Scientist: The target is an intracellular sulfur oxidation DsrE/DsrF family protein from Pseudomonadota: MTILRRWFAAILLSLLSCTAAQGAQKEEKVVYHVNDASNATAALRNIRNHLDASPQATIVLVAHGPGIDFLLDGAIDKQGTPYDVVVRELVKRGVSFRVCNNTLQGRNIDRQRVLPEAVIVPSGVAELSRLQAQEGYVYIKP

The starting nanobody, numbered sequentially along its chain, is: QVQLQESGGGLVQAGGSLRLSCAASGSDYPITRMGWYRQAPGKQREFVAISVAGKTSYAGSVKGRFTISRDNAKNTVYLQMNSLEPEDTAVYYCNVVTPASRYWGQGTQVTVSA

Folding the sequences together gives this model.
């Protein structure tokens, strides 16, 4: 066996090892953090693109503080487009939208104002922490 | 509280077929996604197939051999596994997603002998 054949075999074996490891699809869990509704359009677009590339991804969006505003009834973006249409689309695709109750209480916002597709959690930051620390979610802030 | 009951695992020879099923009950929320994952000894749990929003997606290693289907009236998901290979040997887990949470079955063993 020539020295050139040994180098091709070693390179090929290394490439096979890398591709085999990269080919295994572990459970993908991602939490998107929105603390300002001005970022809501970008967050929703990012989530749609994420699911288009990785349909198996488990995606949660957690909103708190001013970030909850796009999840309230009647919310529109800067172009006048309602957020509820895209939120409903993404819920059907398995995305969970979570709204901080401490924010609702602190801003005196009635729980009935929250879109019915969203889920109210006791604390947005605690939910972000729990998903990462206890459930292994990868964190993204658009 | 969602309960998942898996069935259909077992021992089969290479080239054979198995059909897994998973029935979900007790959900207070609409079930949005149902799927299958698997875990071989010493490996991480890996994606196999999902059914969500009327669409299906498969891991590359099972595409063309496995078919996911679901009966929404029974809240039941199926995995038809054809042309089984020894590398398909794993514990297969049902996964169910609602707006509020994710739920896992206890797993069913699939063993494919050469």
């Amino acid at each position: 066996m020539t020295i050139l054949r040994r180098w091709f075999a070693a390179i090929l074996l290394s490439l096979l090892s890398c591709t085999a490891a990269q080919g295994a699809q572990k459970e993908e869990k991602v939490v998107y953090h929105v603390n300002d509704a001005s970022n809501a359009t970008a967050a929703l677009r990012n989530i749609r693109n994420h699911l288009d590339a990785s349909p198996q991804a488990t995606i949660v969006l957690v909103a708190h503080g001013p970030g909850i505003d796009f999840l309230l009834d009647g919310a529109i973006d800067k172009q006048g487009t309602p957020y509820d249409v895209v939120v409903r689309e993404l819920v059907k695709r398995g995305v969970s939208f979570r709204v901080c109750n401490n924010t609702l209480q602190g801003r005196n916002i009635d729980r009935q104002r929250v879109l019915p597709e969203a889920v109210i959690v006791p604390s947005g930051v605690a939910e972000l922490s729990r998903l990462q620390a206890q459930e292994g979610y990868v964190y993204i802030k658009p | 509280q969602v309960q998942l009951q898996e069935s259909g695992g077992g021992l089969v020879q290479a080239g054979g077929s198995l059909r897994l099923s998973c029935a979900a009950s007790g959900s207070d929320y609409p079930i949005t996604r149902m799927g299958w994952y698997r875990q071989a000894p010493g490996k991480q749990r890996e994606f196999v197939a999902i059914s969500v929003a009327g669409k299906t997606s498969y891991a590359g290693s099972v595409k063309g051999r496995f078919t996911i289907s679901r009966d929404n009236a029974k809240n039941t998901v199926y995995l038809q596994m054809n042309s089984l290979e020894p590398e398909d040997t794993a514990v297969y887990y049902c996964n169910v997603v609602t707006p509020a949470s994710r739920y896992w079955g206890q797993g069913t063993q699939v063993t494919v002998s050469a």

Colleague: All structures and shifts in binding here are computed predictions, with no measurement to confirm them.

Scientist: What happens with R33→M and A53→W on the nanobody?

Colleague: The pair is predicted to be very damaging. In the starting design, R33 in CDR1 hydrogen-bonds to the target's T58 and the backbone of Q56 and A57, while A53 in CDR2 rests against target R93. The variant cannot be placed reliably. Methionine cannot donate those bonds and tryptophan may be too bulky, so either could be responsible.

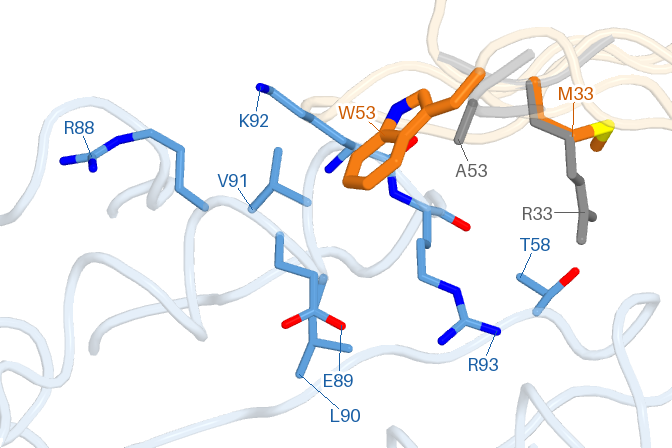
R33→M and A53→W laid onto the starting pose near target T58 and R93, with old side chains gray, new ones orange and target residues blue. The close-ups each come from a single predicted structure, whose polar contacts are dashed; some don't hold up in repeat predictions, and the text doesn't count them.

Scientist: And V52→P with S57→N, both in CDR2?

Colleague: The modelled interface deteriorates sharply. V52 originally lies against target R93 and S57 against target P55, but the variant has no dependable binding position. Proline may distort the loop, though asparagine's role can't be separated out.

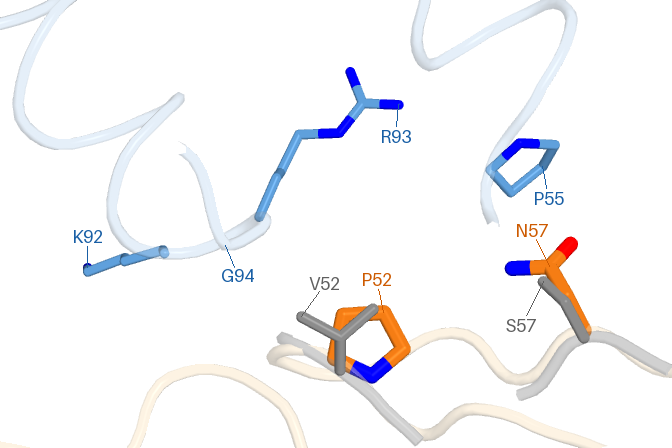
V52→P and S57→N near target P55 and R93.

Scientist: What about R33→D with R102→Q?

Colleague: That is a far poorer predicted binder, with no trustworthy pose. Aspartate cannot replace R33 as a hydrogen-bond donor. Glutamine also removes the charge behind the salt bridge from R102, in CDR3, to target E27. Both losses could matter.

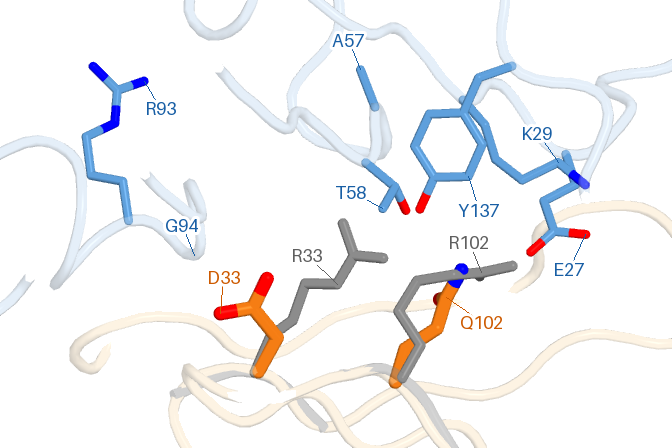
R33→D and R102→Q laid onto the starting pose near target E27, K29, A57 and T58.

Scientist: How do T32→R, A100→E and R102→L fare?

Colleague: Together they are predicted to be advantageous, and this variant becomes the current lead. In CDR1, T32 only grazes the target's helix around V91, whereas R32 settles against V91. Position 100 in CDR3 stays at the fringe of target R98 and V119. L102 gives up the E27 salt bridge and makes little contact, but also removes a positive charge beside target K29. That relief or the added packing might explain the gain.

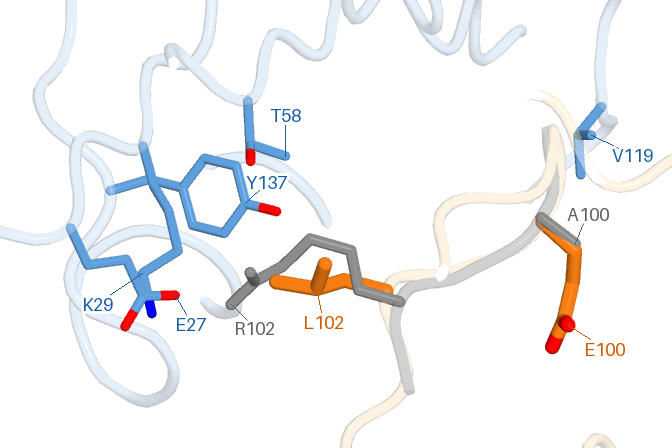
R102→L and A100→E near target E27, K29 and V119.

Scientist: What if that lead takes Y29→K and R33→S?

Colleague: They are expected to hurt badly, and where the nanobody sits becomes uncertain. In CDR1, Y29's ring covers the target's hydrophobic V119, a job less suited to lysine. Serine is probably too short to reach R33's partners.

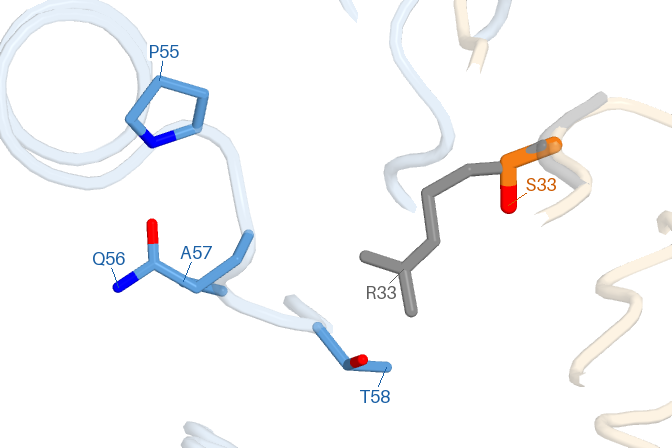
R33→S laid onto the lead's pose near target Q56, A57 and T58.

Scientist: And R33→E, S57→I and A59→G?

Colleague: These are predicted to destabilize the complex severely, leaving no credible arrangement. Glutamate cannot donate hydrogen bonds to backbone carbonyls as arginine can. Isoleucine adds branched bulk beside target P55, while A59 in CDR2 has only a faint contact with target Q25 to lose. I suspect position 33, but it isn't isolated.

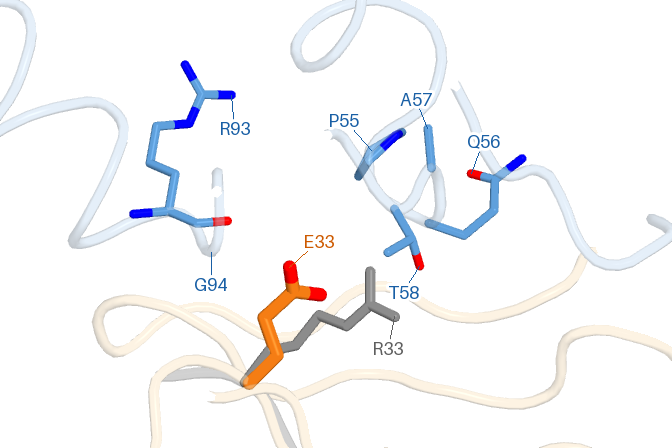
R33→E laid onto the lead's pose near target Q56, A57 and T58.

Scientist: What comes of R32→Y, V52→K and E100→D?

Colleague: A much poorer predicted binder, whose placement is unresolved. The lead has R32 against target V91 and V52 against target R93. Lysine could be repelled by R93, and tyrosine may fit the helix differently. E100 makes so little contact that the effect of shortening it is unclear.

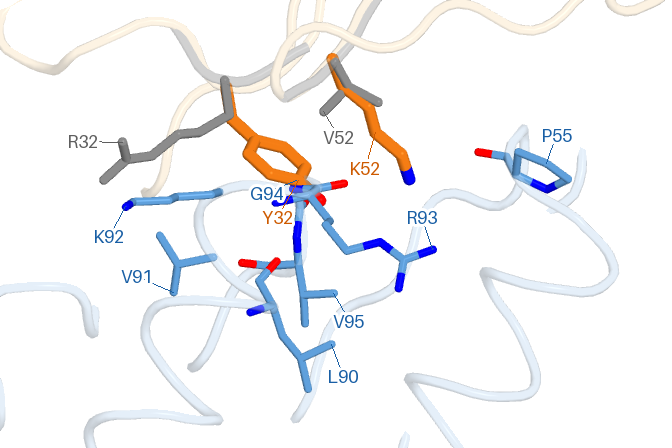
V52→K and R32→Y laid onto the lead's pose near target V91, K92 and R93.

Scientist: How about I50→L and S57→G?

Colleague: The modelled interface deteriorates greatly. Both CDR2 residues lean on the target's loop at P55 in the lead, and the variant finds no convincing fit. Leucine changes the shape of that contact and glycine removes a side chain while adding flexibility, so this patch may need a close match.

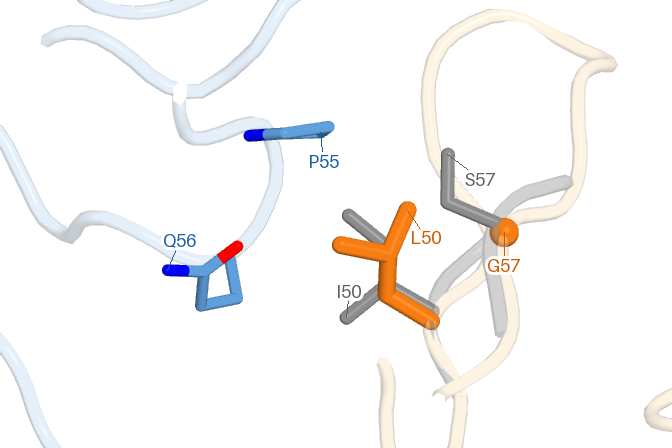
I50→L and S57→G near target P55 and Q56.

Scientist: And R32→A with L102→F?

Colleague: That combination is predicted to be highly damaging, and its pose can't be trusted. Alanine probably loses R32's contact with target V91. Phenylalanine puts a rigid hydrophobic ring where leucine only skims a largely polar patch of target E27, K29, T58 and Y137.

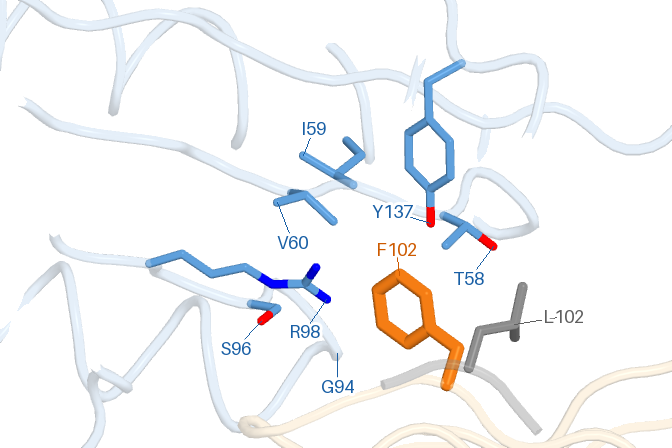
L102→F with target T58, S96, R98 and Y137.

Scientist: What do R33→L and I50→V do?

Colleague: They are expected to hurt a great deal, with no reliable docking. Leucine's side chain cannot form R33's hydrogen bonds, and valine trims the residue resting on target P55. Both edits plausibly loosen the hold on the same target loop.

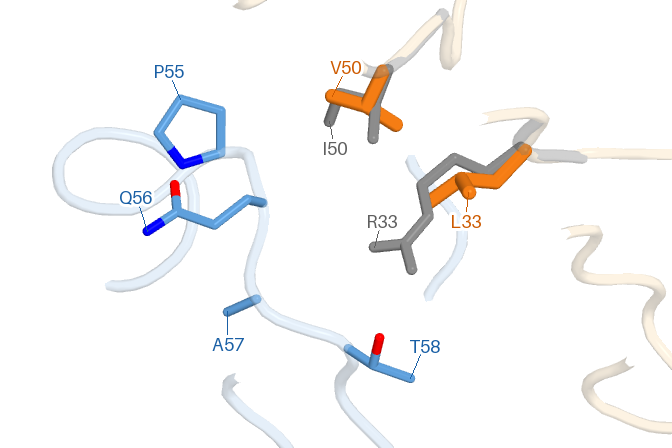
R33→L and I50→V laid onto the lead's pose near target P55, Q56, A57 and T58.

Scientist: What about S57→H and V97→L?

Colleague: The modelled interface improves, making this the current lead. H57 keeps serine's contact with target P55, now offering a ring. In CDR3, V97 touches target G94, and the longer leucine reaches both G94 and T58. The nanobody's I50 also gains contact with target Q56. Fuller packing is a likely explanation, though neither edit can take sole credit.

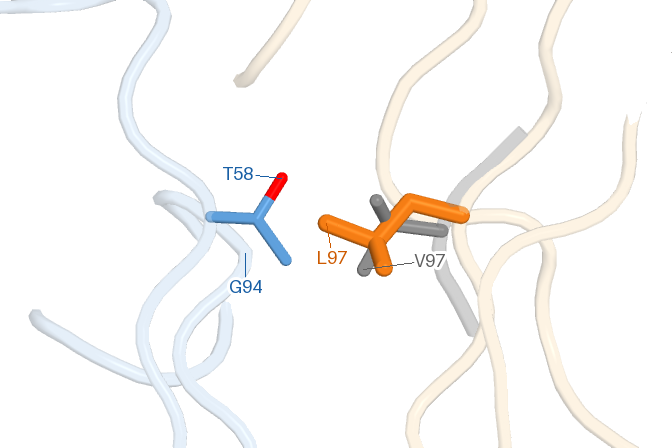
V97→L beside target T58 and G94.

Scientist: Then E100→F and L102→Y?

Colleague: The pair is predicted to destabilize the complex strongly. In the current lead, E100's backbone hydrogen-bonds to target R98. F100 lies against target V119 instead, without that bond. Y102 brushes target E27 and K29 and loses leucine's slight touch on T58. The new hydrophobic contact apparently doesn't compensate, and losing a negative charge near R98 may add to the cost.

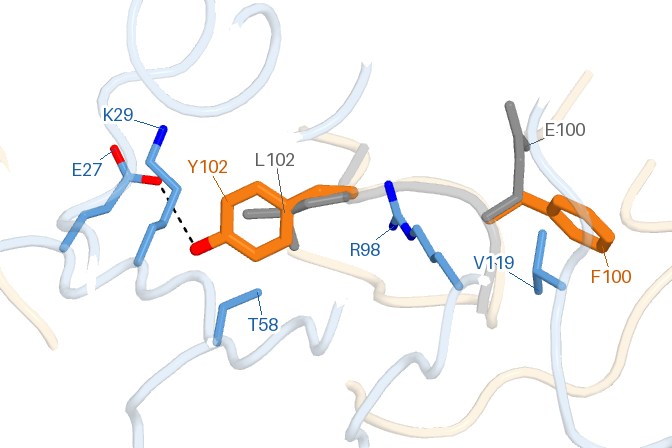
L102→Y and E100→F near target E27, K29, R98 and V119.

Scientist: And R32→T with L102→R, restoring the starting residues?

Colleague: This is a better predicted binder and takes over as the current lead. T32 keeps the contact with target V91 but drops R32's contact with G94. Where leucine hardly engages, R102 forms salt bridges to target E27 and E135. These may outweigh its closeness to the positive K29 and the loss of E100's backbone bond to R98. The starting design lacks the E135 bridge, so arginine's value may depend on its surroundings.

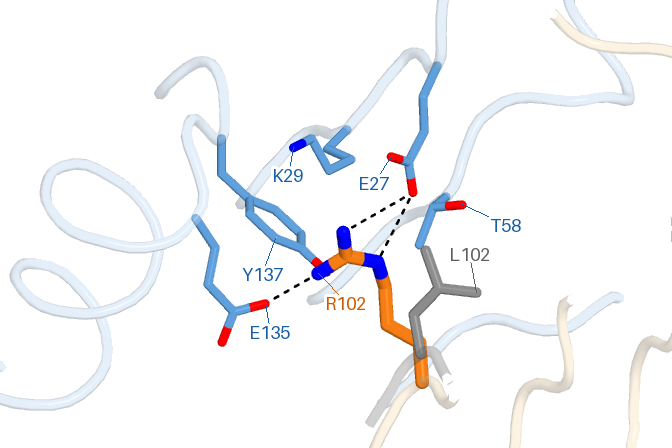
L102→R among target E27, K29 and E135.

Scientist: What follows from R33→Y and L97→I?

Colleague: They are predicted to be severely damaging, and the binding geometry is left in doubt. Tyrosine's hydroxyl is unlikely to reproduce arginine's hydrogen bonds to target Q56, A57 and T58. Isoleucine branches closer to the backbone than leucine and may not span T58 and G94.

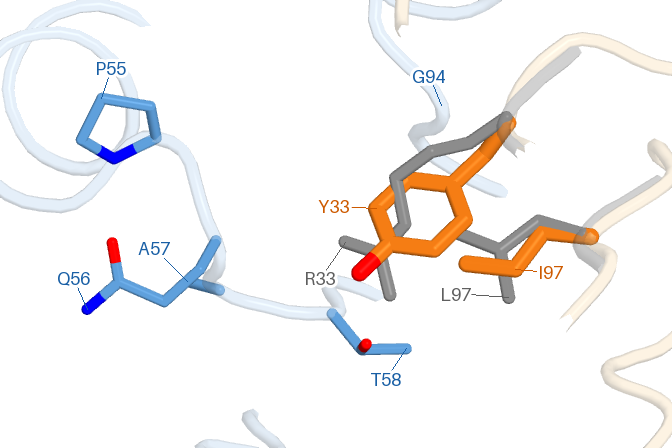
R33→Y and L97→I laid onto the lead's pose near target Q56, A57, T58 and G94.

Scientist: And L97→M with S101→R?

Colleague: The modelled interface deteriorates markedly. M97 only brushes target T58 and G94, where leucine fits closely. R101 in CDR3, like serine, scarcely meets target R98, yet brings a like charge toward it. The nanobody's framework R45 gains a salt bridge to target E27 and its R102 gains contact with T58, but R102 loses E135 and T32 loses V91. The interface seems to shift at a net cost.

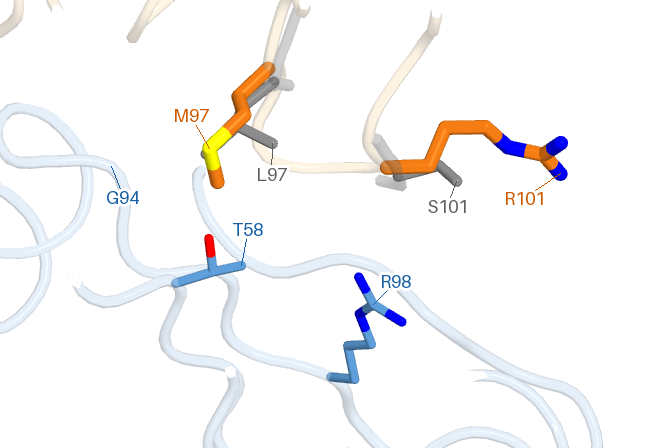
L97→M and S101→R near target T58, G94 and R98.

Scientist: Which design comes out best overall?

Colleague: The current lead, which differs from the start by S57→H, V97→L and A100→E. It is a far better predicted binder, with a confidently modelled interface. Its sequence is: QVQLQESGGGLVQAGGSLRLSCAASGSDYPITRMGWYRQAPGKQREFVAISVAGKTHYAGSVKGRFTISRDNAKNTVYLQMNSLEPEDTAVYYCNVLTPESRYWGQGTQVTVSA

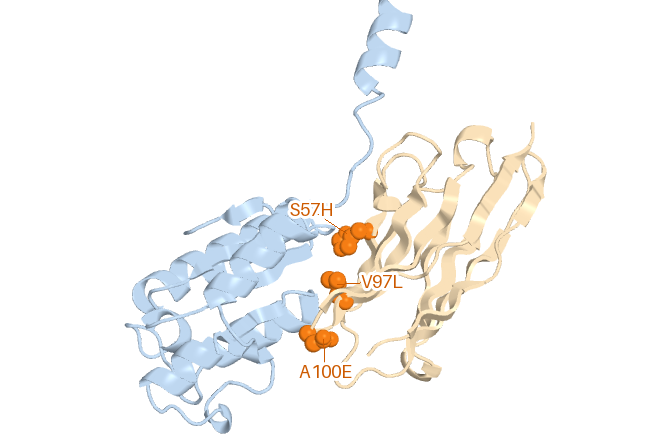
The whole final complex, with the target pale blue, the nanobody pale orange and side chains that differ from the start as orange spheres.

Scientist: So what does this target want from a binder?

Colleague: The predictions favor arginine at nanobody position 33, hydrogen-bonding to target Q56, A57 and T58. Every variant replacing it fares far worse, although each carries other edits. They also favor leucine at 97 against T58 and G94, and arginine at 102 when it reaches both E27 and E135.

Around these, the favored design has close-fitting side chains: I50 and H57 on the target's P55–Q56 loop, T32, V52 and A53 on the V91–R93 helix, and Y29 and E100 on V119. Backbone hydrogen bonds join P99 to target S96 and framework F47 to target Q25, while the framework aromatics Y37 and W104 flank target E27.

With the caution that edits come in groups, the predictions argue against aromatics at 100 and 102, added positive charge at 52 or 101, proline at 52, and even conservative swaps of I50 or L97.